The target, a DUF7344 domain-containing protein from Halobacteriales: MTRRDPTAHVERLRELSDQESFLEPISTLRRRTVIRYMNRLAPTASVNTKELARVCASIEQNEPLSTLARSDFRRSVQGLRQRDLTRLSIAGVLDTQGTDSIVRGERFELYADVLTAIDAKL

The starting design, an 86-residue minibinder: GVSKEIAEKREYLENAELSGNEKIKELEDFLEEIEKKYDFSEEQKNFIEYAKANLSLARNDDDISDNEKVNLAYLYVKLLEEKLKD

Computed backbone of the complex, before any changes:
Amino acid sequence: MTRRDPTAHVERLRELSDQESFLEPISTLRRRTVIRYMNRLAPTASVNTKELARVCASIEQNEPLSTLARSDFRRSVQGLRQRDLTRLSIAGVLDTQGTDSIVRGERFELYADVLTAIDAKL
Amino acid sequence: GVSKEIAEKREYLENAELSGNEKIKELEDFLEEIEKKYDFSEEQKNFIEYAKANLSLARNDDDISDNEKVNLAYLYVKLLEEKLKD
Repeated sequence: MTRRDPTAHVERLRELSDQESFLEPISTLRRRTVIRYMNRLAPTASVNTKELARVCASIEQNEPLSTLARSDFRRSVQGLRQRDLTRLSIAGVLDTQGTDSIVRGERFELYADVLTAIDAKL
Repeated sequence: GVSKEIAEKREYLENAELSGNEKIKELEDFLEEIEKKYDFSEEQKNFIEYAKANLSLARNDDDISDNEKVNLAYLYVKLLEEKLKD
């Protein structure tokens, strides 16, 4: 029972306020899909936006790559380029440095571990 | 057992200087080999067939870059490691 300390309840309430900004980098299915995909690759692997978009669209639509509609692919490309890659890069989850050769950032493993823990509870 | 063979294949694929198509073919051949060697559950057999189909499609798809084909081989061998635990 890791939560027997009476003061732990008060600390948890304060932490909820801070949690929203910490968890923002994994707040969408697309961002979580990117992290989960890259976590199954070699640690030094690189990806590009089109590759990520295929994986994300496939997961979002529950479609294999062979039947993925071009509109779903394009929507994923757009979302990654306009929002998700920037958010993940700012958080240190990915290292893009303005290139389309995307690798794990310095905080990648932190967020991957959080997602693995969440997935283990479900 | 099969778990050890899959982990060794993963390490091989991660370290070999092979093209994406060569890594995918290596994994397809590995799947054919272990299907003959082990008696998998129906769910595991279904996953193996799913993996083989997707790997074959990727190997023959000219719109998938070599680097993405490499990553697909990494993904599938890792998924096999998870799904085929003995």

The site on the target combined helical residues, including Tyr37, Arg40, Glu51 and Arg54, with loops around Leu41 to Asn48 and Glu63 to Ser66. The starting binder met it mainly through its fourth helix, from Asn67 to Glu82, while its third helix reached the target's Ser66. All structures and binding outcomes here were computed, and none was measured.

The first candidate carried Leu57Lys, in the binder's third helix, where the leucine rested against the target's Ser66. The change was predicted to be harmless, ranking about level with the start, and was not kept. The lysine lay against Ser66 too, which suggested that this contact did not need a hydrophobic side chain.

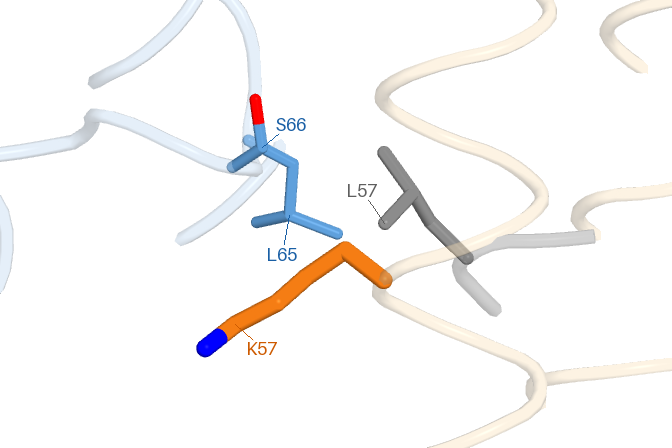
Leu57Lys beside the target's Leu65 and Ser66, with the old side chain in gray, the new one in orange and target residues in blue. Dashes in these pictures mark polar contacts in a single prediction; a bond that most other predictions lack is treated as absent in the text.

Leu79Phe enlarged a leucine of the fourth helix that leaned on the target's Arg40. This candidate ranked lower than the start, and its position on the target could not be modelled reliably. A rigid ring may have fitted less easily than leucine beside the arginine, which also formed a salt bridge with the binder's Glu82.

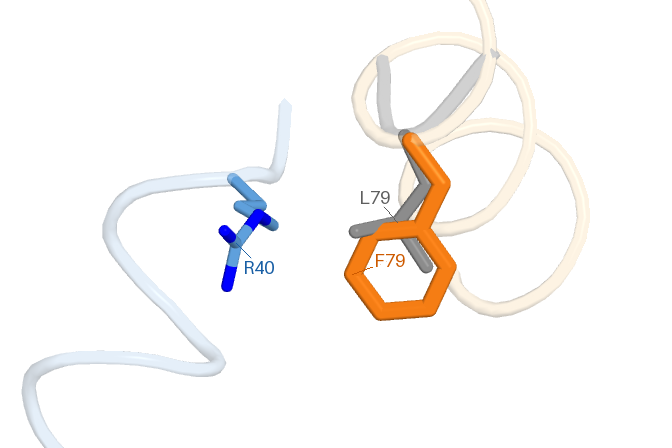
Leu79Phe laid onto the earlier design's pose, with the target's Arg40.

Asn71Tyr and Leu75Glu came together, one turn apart on the fourth helix. Asn71 had touched the target's Leu41 and Glu51 and hydrogen-bonded to Glu51 and the Ser46 backbone, while Leu75 had sat against Tyr37 and Arg40. Predicted binding was weaker, and no dependable complex emerged. Either disturbed hydrogen bonds or a charge in place of nonpolar packing could have been responsible, and the pair did not separate them.

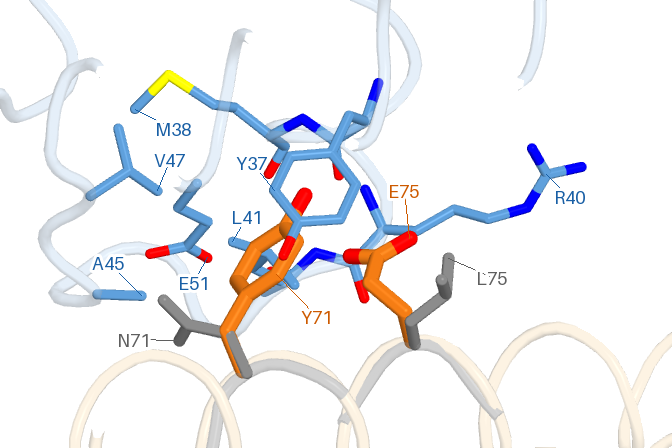
Asn71Tyr and Leu75Glu overlaid on the earlier pose, near the target's Tyr37, Arg40, Leu41 and Glu51.

Glu68Asp shortened an acidic residue near the beginning of the fourth helix. The glutamate formed a salt bridge with the target's Arg54 while lying against the like-charged Glu51. Predicted affinity fell, and the binder's placement became uncertain. Since the charge was preserved, reach probably mattered: aspartate may have fallen short of Arg54 while still being repelled by Glu51.

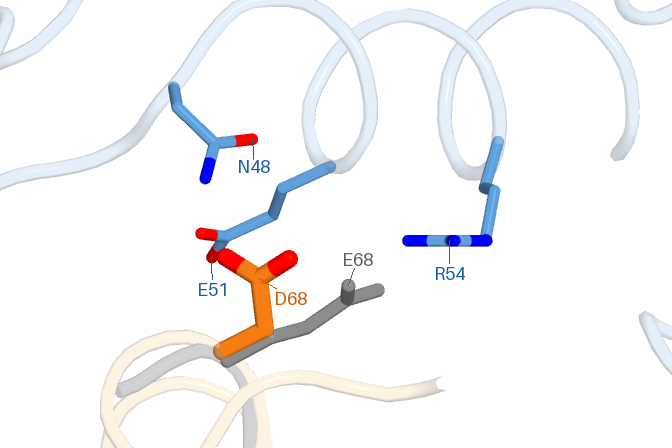
Glu68Asp placed on the earlier pose, with the target's Asn48, Glu51 and Arg54.

Leu75Glu was then tried alone, replacing the leucine that met the target's Tyr37 and Arg40. It was predicted to be harmful and gave no trustworthy binding geometry. Although glutamate can pair with arginine, this spot seemed to favor packing against the tyrosine ring and the arginine's carbon chain, where a carboxylate would be costly to strip of water.

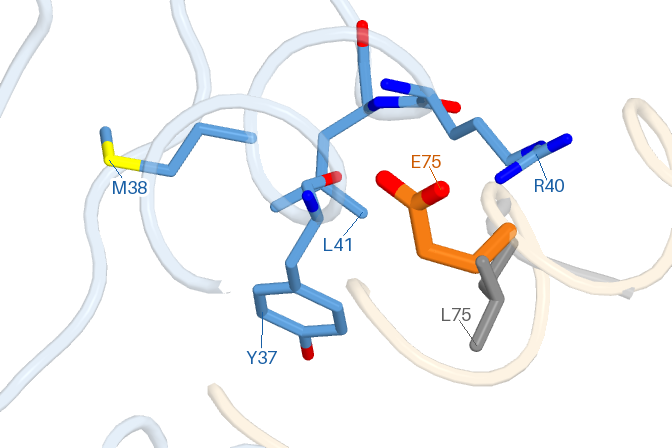
Leu75Glu superimposed on the earlier pose, among the target's Tyr37, Met38, Arg40 and Leu41.

Asn71Glu put an acid in place of the binder amide that linked the target's Ser46 backbone and Glu51. The candidate ranked lower than the start, with no reliable arrangement of the two chains. A charged glutamate cannot donate hydrogen bonds as asparagine does, and it would probably have faced repulsion from Glu51 as well.

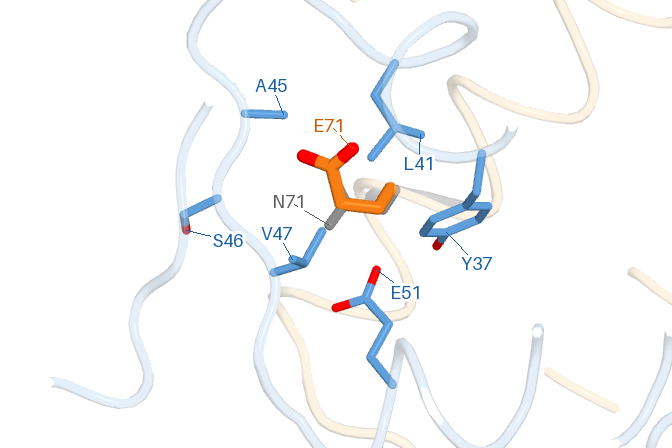
Asn71Glu laid onto the earlier pose, near the target's Leu41, Ser46 and Glu51.

Glu68Tyr exchanged the binder's salt-bridge partner for the target's Arg54 for a neutral aromatic residue. The change was predicted to diminish binding, and the model did not settle on a clear complex. Any relief from removing a negative charge near the target's Glu51 was apparently outweighed by the loss of the ion pair or by the bulk of the ring.

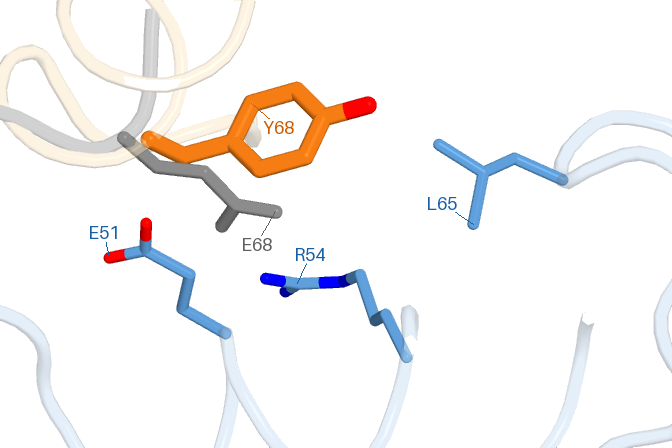
Glu68Tyr overlaid on the earlier pose, with the target's Glu51, Arg54 and Leu65.

Tyr74Asn altered a fourth-helix residue whose side chain lay against Ala42 in a target loop. Predicted binding was weaker than for the start, and the pose was too uncertain to read contacts from. A small polar amide probably offered this nonpolar stretch too little surface, and asparagine also tends to be less favorable within a helix.

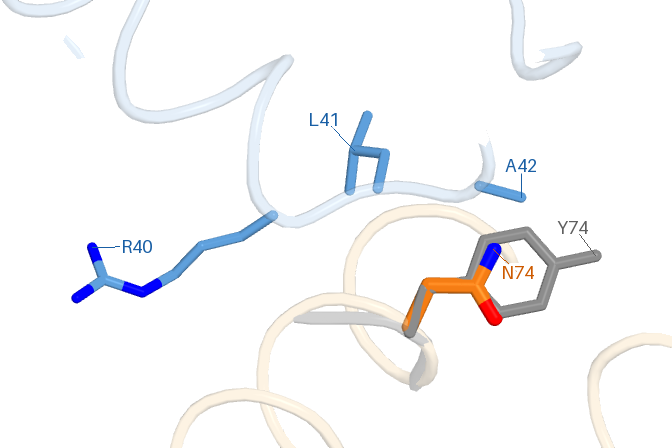
Tyr74Asn placed on the earlier pose, beside the target's Arg40, Leu41 and Ala42.

Leu75Tyr introduced an aromatic ring where the binder's leucine touched the target's Tyr37 and Arg40. Predicted affinity rose sharply, and this candidate became the best design so far. The tyrosine kept both partners, and the binder's Asn54 and Leu57 gained contact with the target's Leu65. A broad ring likely filled the space between the aromatic and arginine side chains more completely, and it may have seated the third helix closer to the target.

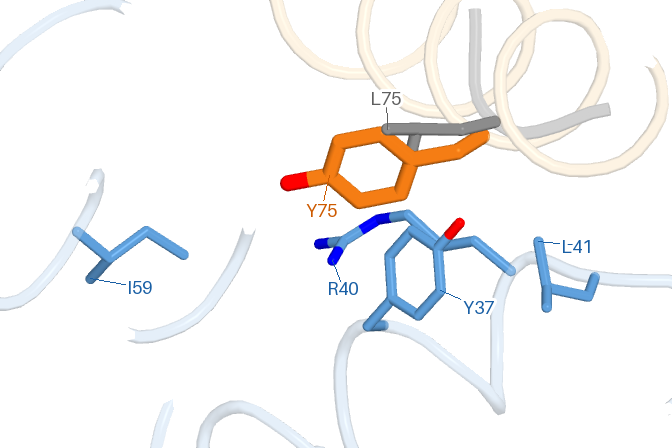
Leu75Tyr among the target's Tyr37, Arg40, Leu41 and Ile59.

On that background, Tyr74Ile and Lys78Thr were made together in the fourth helix. Tyr74 by then only grazed the target's Arg40 and Ala42, and Lys78 lay against Arg40. The pair was predicted to be helpful and was carried forward with Tyr75. Ile74 packed against the target's Leu41, while Thr78 touched Arg40 and hydrogen-bonded to its backbone. Better nonpolar contact, the new hydrogen bond and the removal of a positive charge beside arginine were all plausible contributors, but neither change was tested alone.

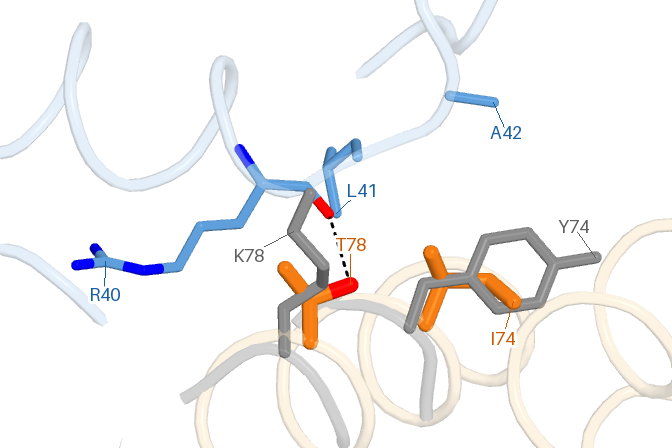
Tyr74Ile and Lys78Thr with the target's Arg40, Leu41 and Ala42.

Asn71His replaced the binder asparagine that touched the target's Leu41 and hydrogen-bonded to Glu51 and the Ser46 backbone. The candidate ranked far lower than the best design so far. Histidine kept a hydrogen bond to Glu51 and packed against Leu41, Ala45 and Glu51, but the bond to Ser46 was gone. Elsewhere, the binder's Thr78 lost its hydrogen bond to the Arg40 backbone, and contact with the target's Pro64 passed from the binder's Tyr50 to Asn54. The ring seemed unable to reproduce the amide's geometry and may have shifted the whole binder.

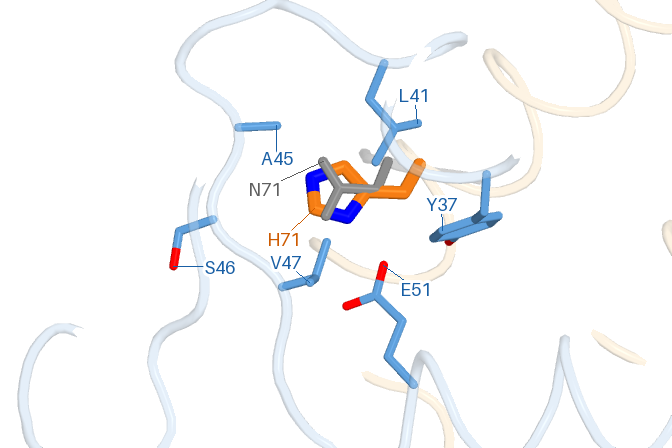
Asn71His near the target's Leu41, Ala45, Ser46 and Glu51.

Leu57Gly removed the third-helix side chain that rested on the target's Ser66. It was predicted to boost binding and joined the best design so far. The glycine hardly reached Ser66, but the binder's Tyr50 gained a hydrogen bond to the target's Ser58, and the binder's Ala53 and Asn54 came against Pro64. Removing bulk probably let the helix approach this loop more closely, which would also explain why the long lysine had made no difference.

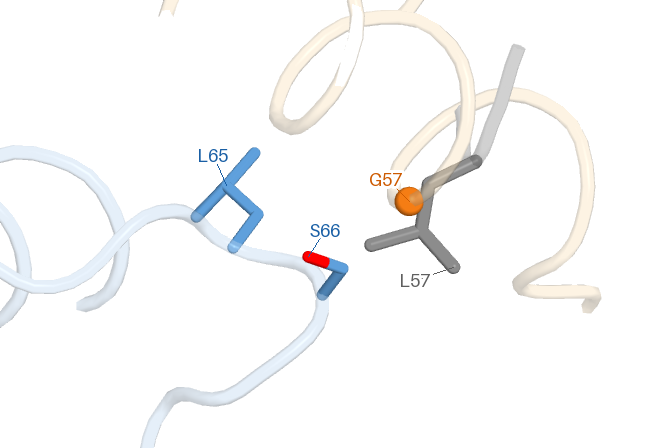
Leu57Gly beside the target's Leu65 and Ser66.

The next candidate combined Asn54Phe in the third helix with Leu72Gly in the fourth. Asn54 had touched the target's Pro64 and hydrogen-bonded to the Leu65 backbone, and Leu72 had packed against Tyr37 and Leu65. Predicted affinity stayed about the same, and neither change was kept. Phe54 lay against the target's Ser58, Pro64 and Leu65, while Gly72 only brushed Tyr37. The binder's Tyr50 also gained contact with the target's Asn62 and hydrogen bonds to the backbones of Ser58 and Glu63. Gains on one helix may have offset losses on the other, or both changes may have mattered little.

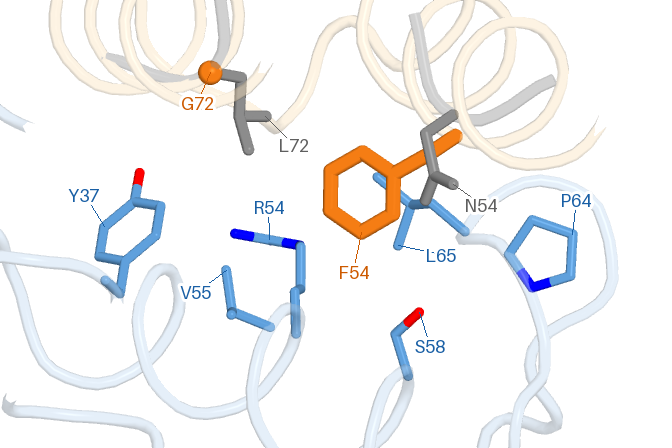
Asn54Phe and Leu72Gly with the target's Tyr37, Ser58, Pro64 and Leu65.

Glu68His changed the binder glutamate that lay against the target's Glu51 and Arg54 and paired with the arginine's charge. This was predicted to be harmful. Histidine still touched both residues but made no salt bridge, and the binder's Ile74 lost contact with the target's Leu41. Together with the aspartate and tyrosine results, this suggested that the position needed both a negative charge and the length of glutamate.

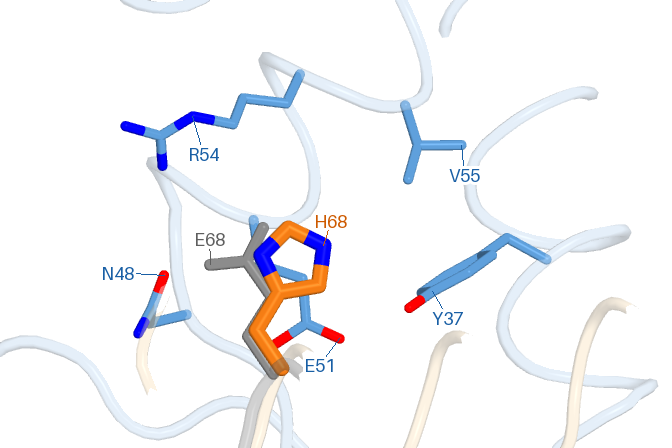
Glu68His near the target's Asn48, Glu51 and Arg54.

Ala53Gly took away a third-helix methyl group at a residue that touched the target's Pro64. The candidate ranked about level with the best design so far and was set aside. The glycine backbone hydrogen-bonded to both the backbone and the side chain of the target's Ser66. The binder's Tyr50 and Asn54 gained hydrogen bonds to the target's Ser58, and Tyr50 also reached Glu63. These added contacts did not explain the unchanged ranking, though lost packing or a more flexible helix could have cancelled their benefit.

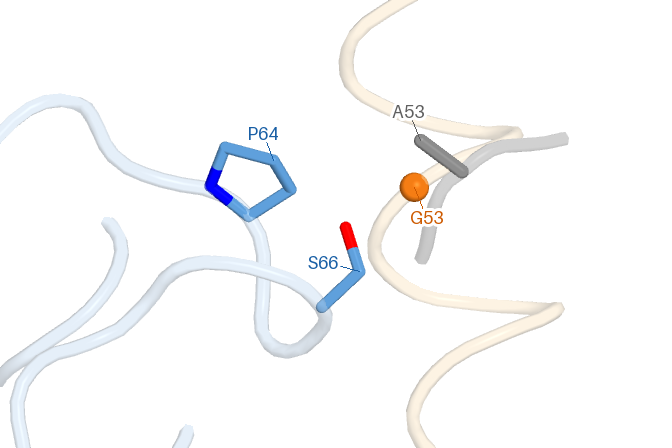
Ala53Gly with the target's Pro64 and Ser66.

Asn71Leu and Tyr75His were applied as a pair. The binder's Asn71 held its hydrogen bonds to the target's Glu51 and Ser46 backbone, next to Leu41, and Tyr75 lay against Tyr37 and Arg40. Predicted binding was much weaker, and no credible bound structure was obtained. A leucine side chain cannot form hydrogen bonds, and histidine offers a smaller, more polar ring than tyrosine, so either change or both could have caused the drop.

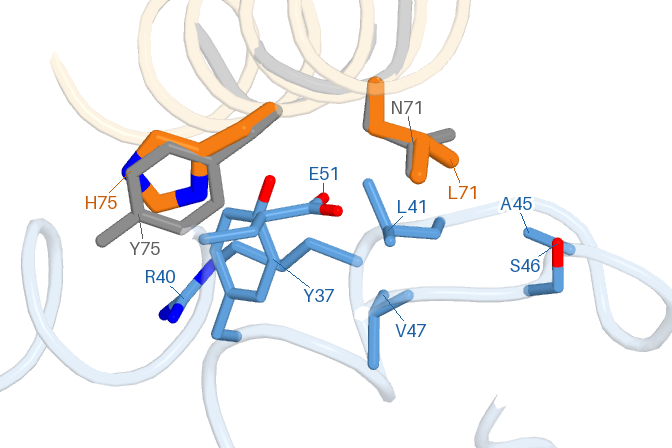
Asn71Leu and Tyr75His laid onto the earlier pose, with the target's Tyr37, Arg40, Ser46 and Glu51.

Leu72Met placed a more flexible nonpolar chain where the binder's leucine met the target's Tyr37 and Leu65. The change was predicted to be harmless but brought no gain, so the leucine stayed. Methionine kept the contact with Leu65 and lost the one with Tyr37, suggesting that little depended on reaching Tyr37 from this position.

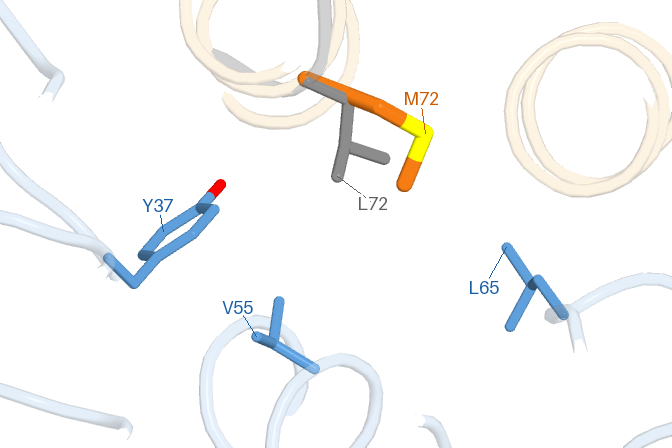
Leu72Met among the target's Tyr37, Val55 and Leu65.

The best design overall carried Leu57Gly, Tyr74Ile, Leu75Tyr and Lys78Thr. It ranked far higher than the start, and its interface was predicted with confidence.

Its sequence: GVSKEIAEKREYLENAELSGNEKIKELEDFLEEIEKKYDFSEEQKNFIEYAKANLSGARNDDDISDNEKVNLAIYYVTLLEEKLKD

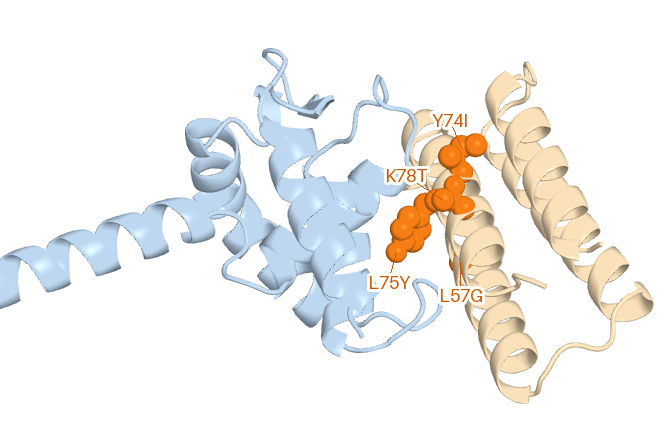
The whole final complex, with the target in pale blue, the binder in pale orange and the side chains that differ from the start as orange spheres.

The predictions favored a binder whose fourth helix carried the interface through closely matched polar groups and an aromatic ring. At binder position 71 they preferred asparagine, a compact amide linking the target's Ser46 backbone and Glu51. At 68 they preferred glutamate, long enough to pair with the target's Arg54. Tyrosine at 75, against the target's Tyr37 and Arg40, gave the largest predicted gain. Isoleucine at 74 and threonine at 78 were favored as a pair, meeting the target's Leu41 and the Arg40 backbone, and leucine was preferred to phenylalanine at 79. The binder's Asn67 and Glu82 flanked this stretch with a hydrogen bond to the Ser46 backbone and a salt bridge to Arg40, although neither was varied.

Along the third helix, the predictions favored glycine at 57, apparently leaving room for the binder's Tyr50, Ala53 and Asn54 to meet the target's Ser58, Pro64 and Leu65. Binder positions 53 and 72 tolerated the changes tried, as did 54 when changed together with 72. The choices to avoid, by these predictions, were an acid or a ring at 71, a shorter or uncharged side chain at 68, an acid at 75, a small polar residue at 74 and a bulky ring at 79.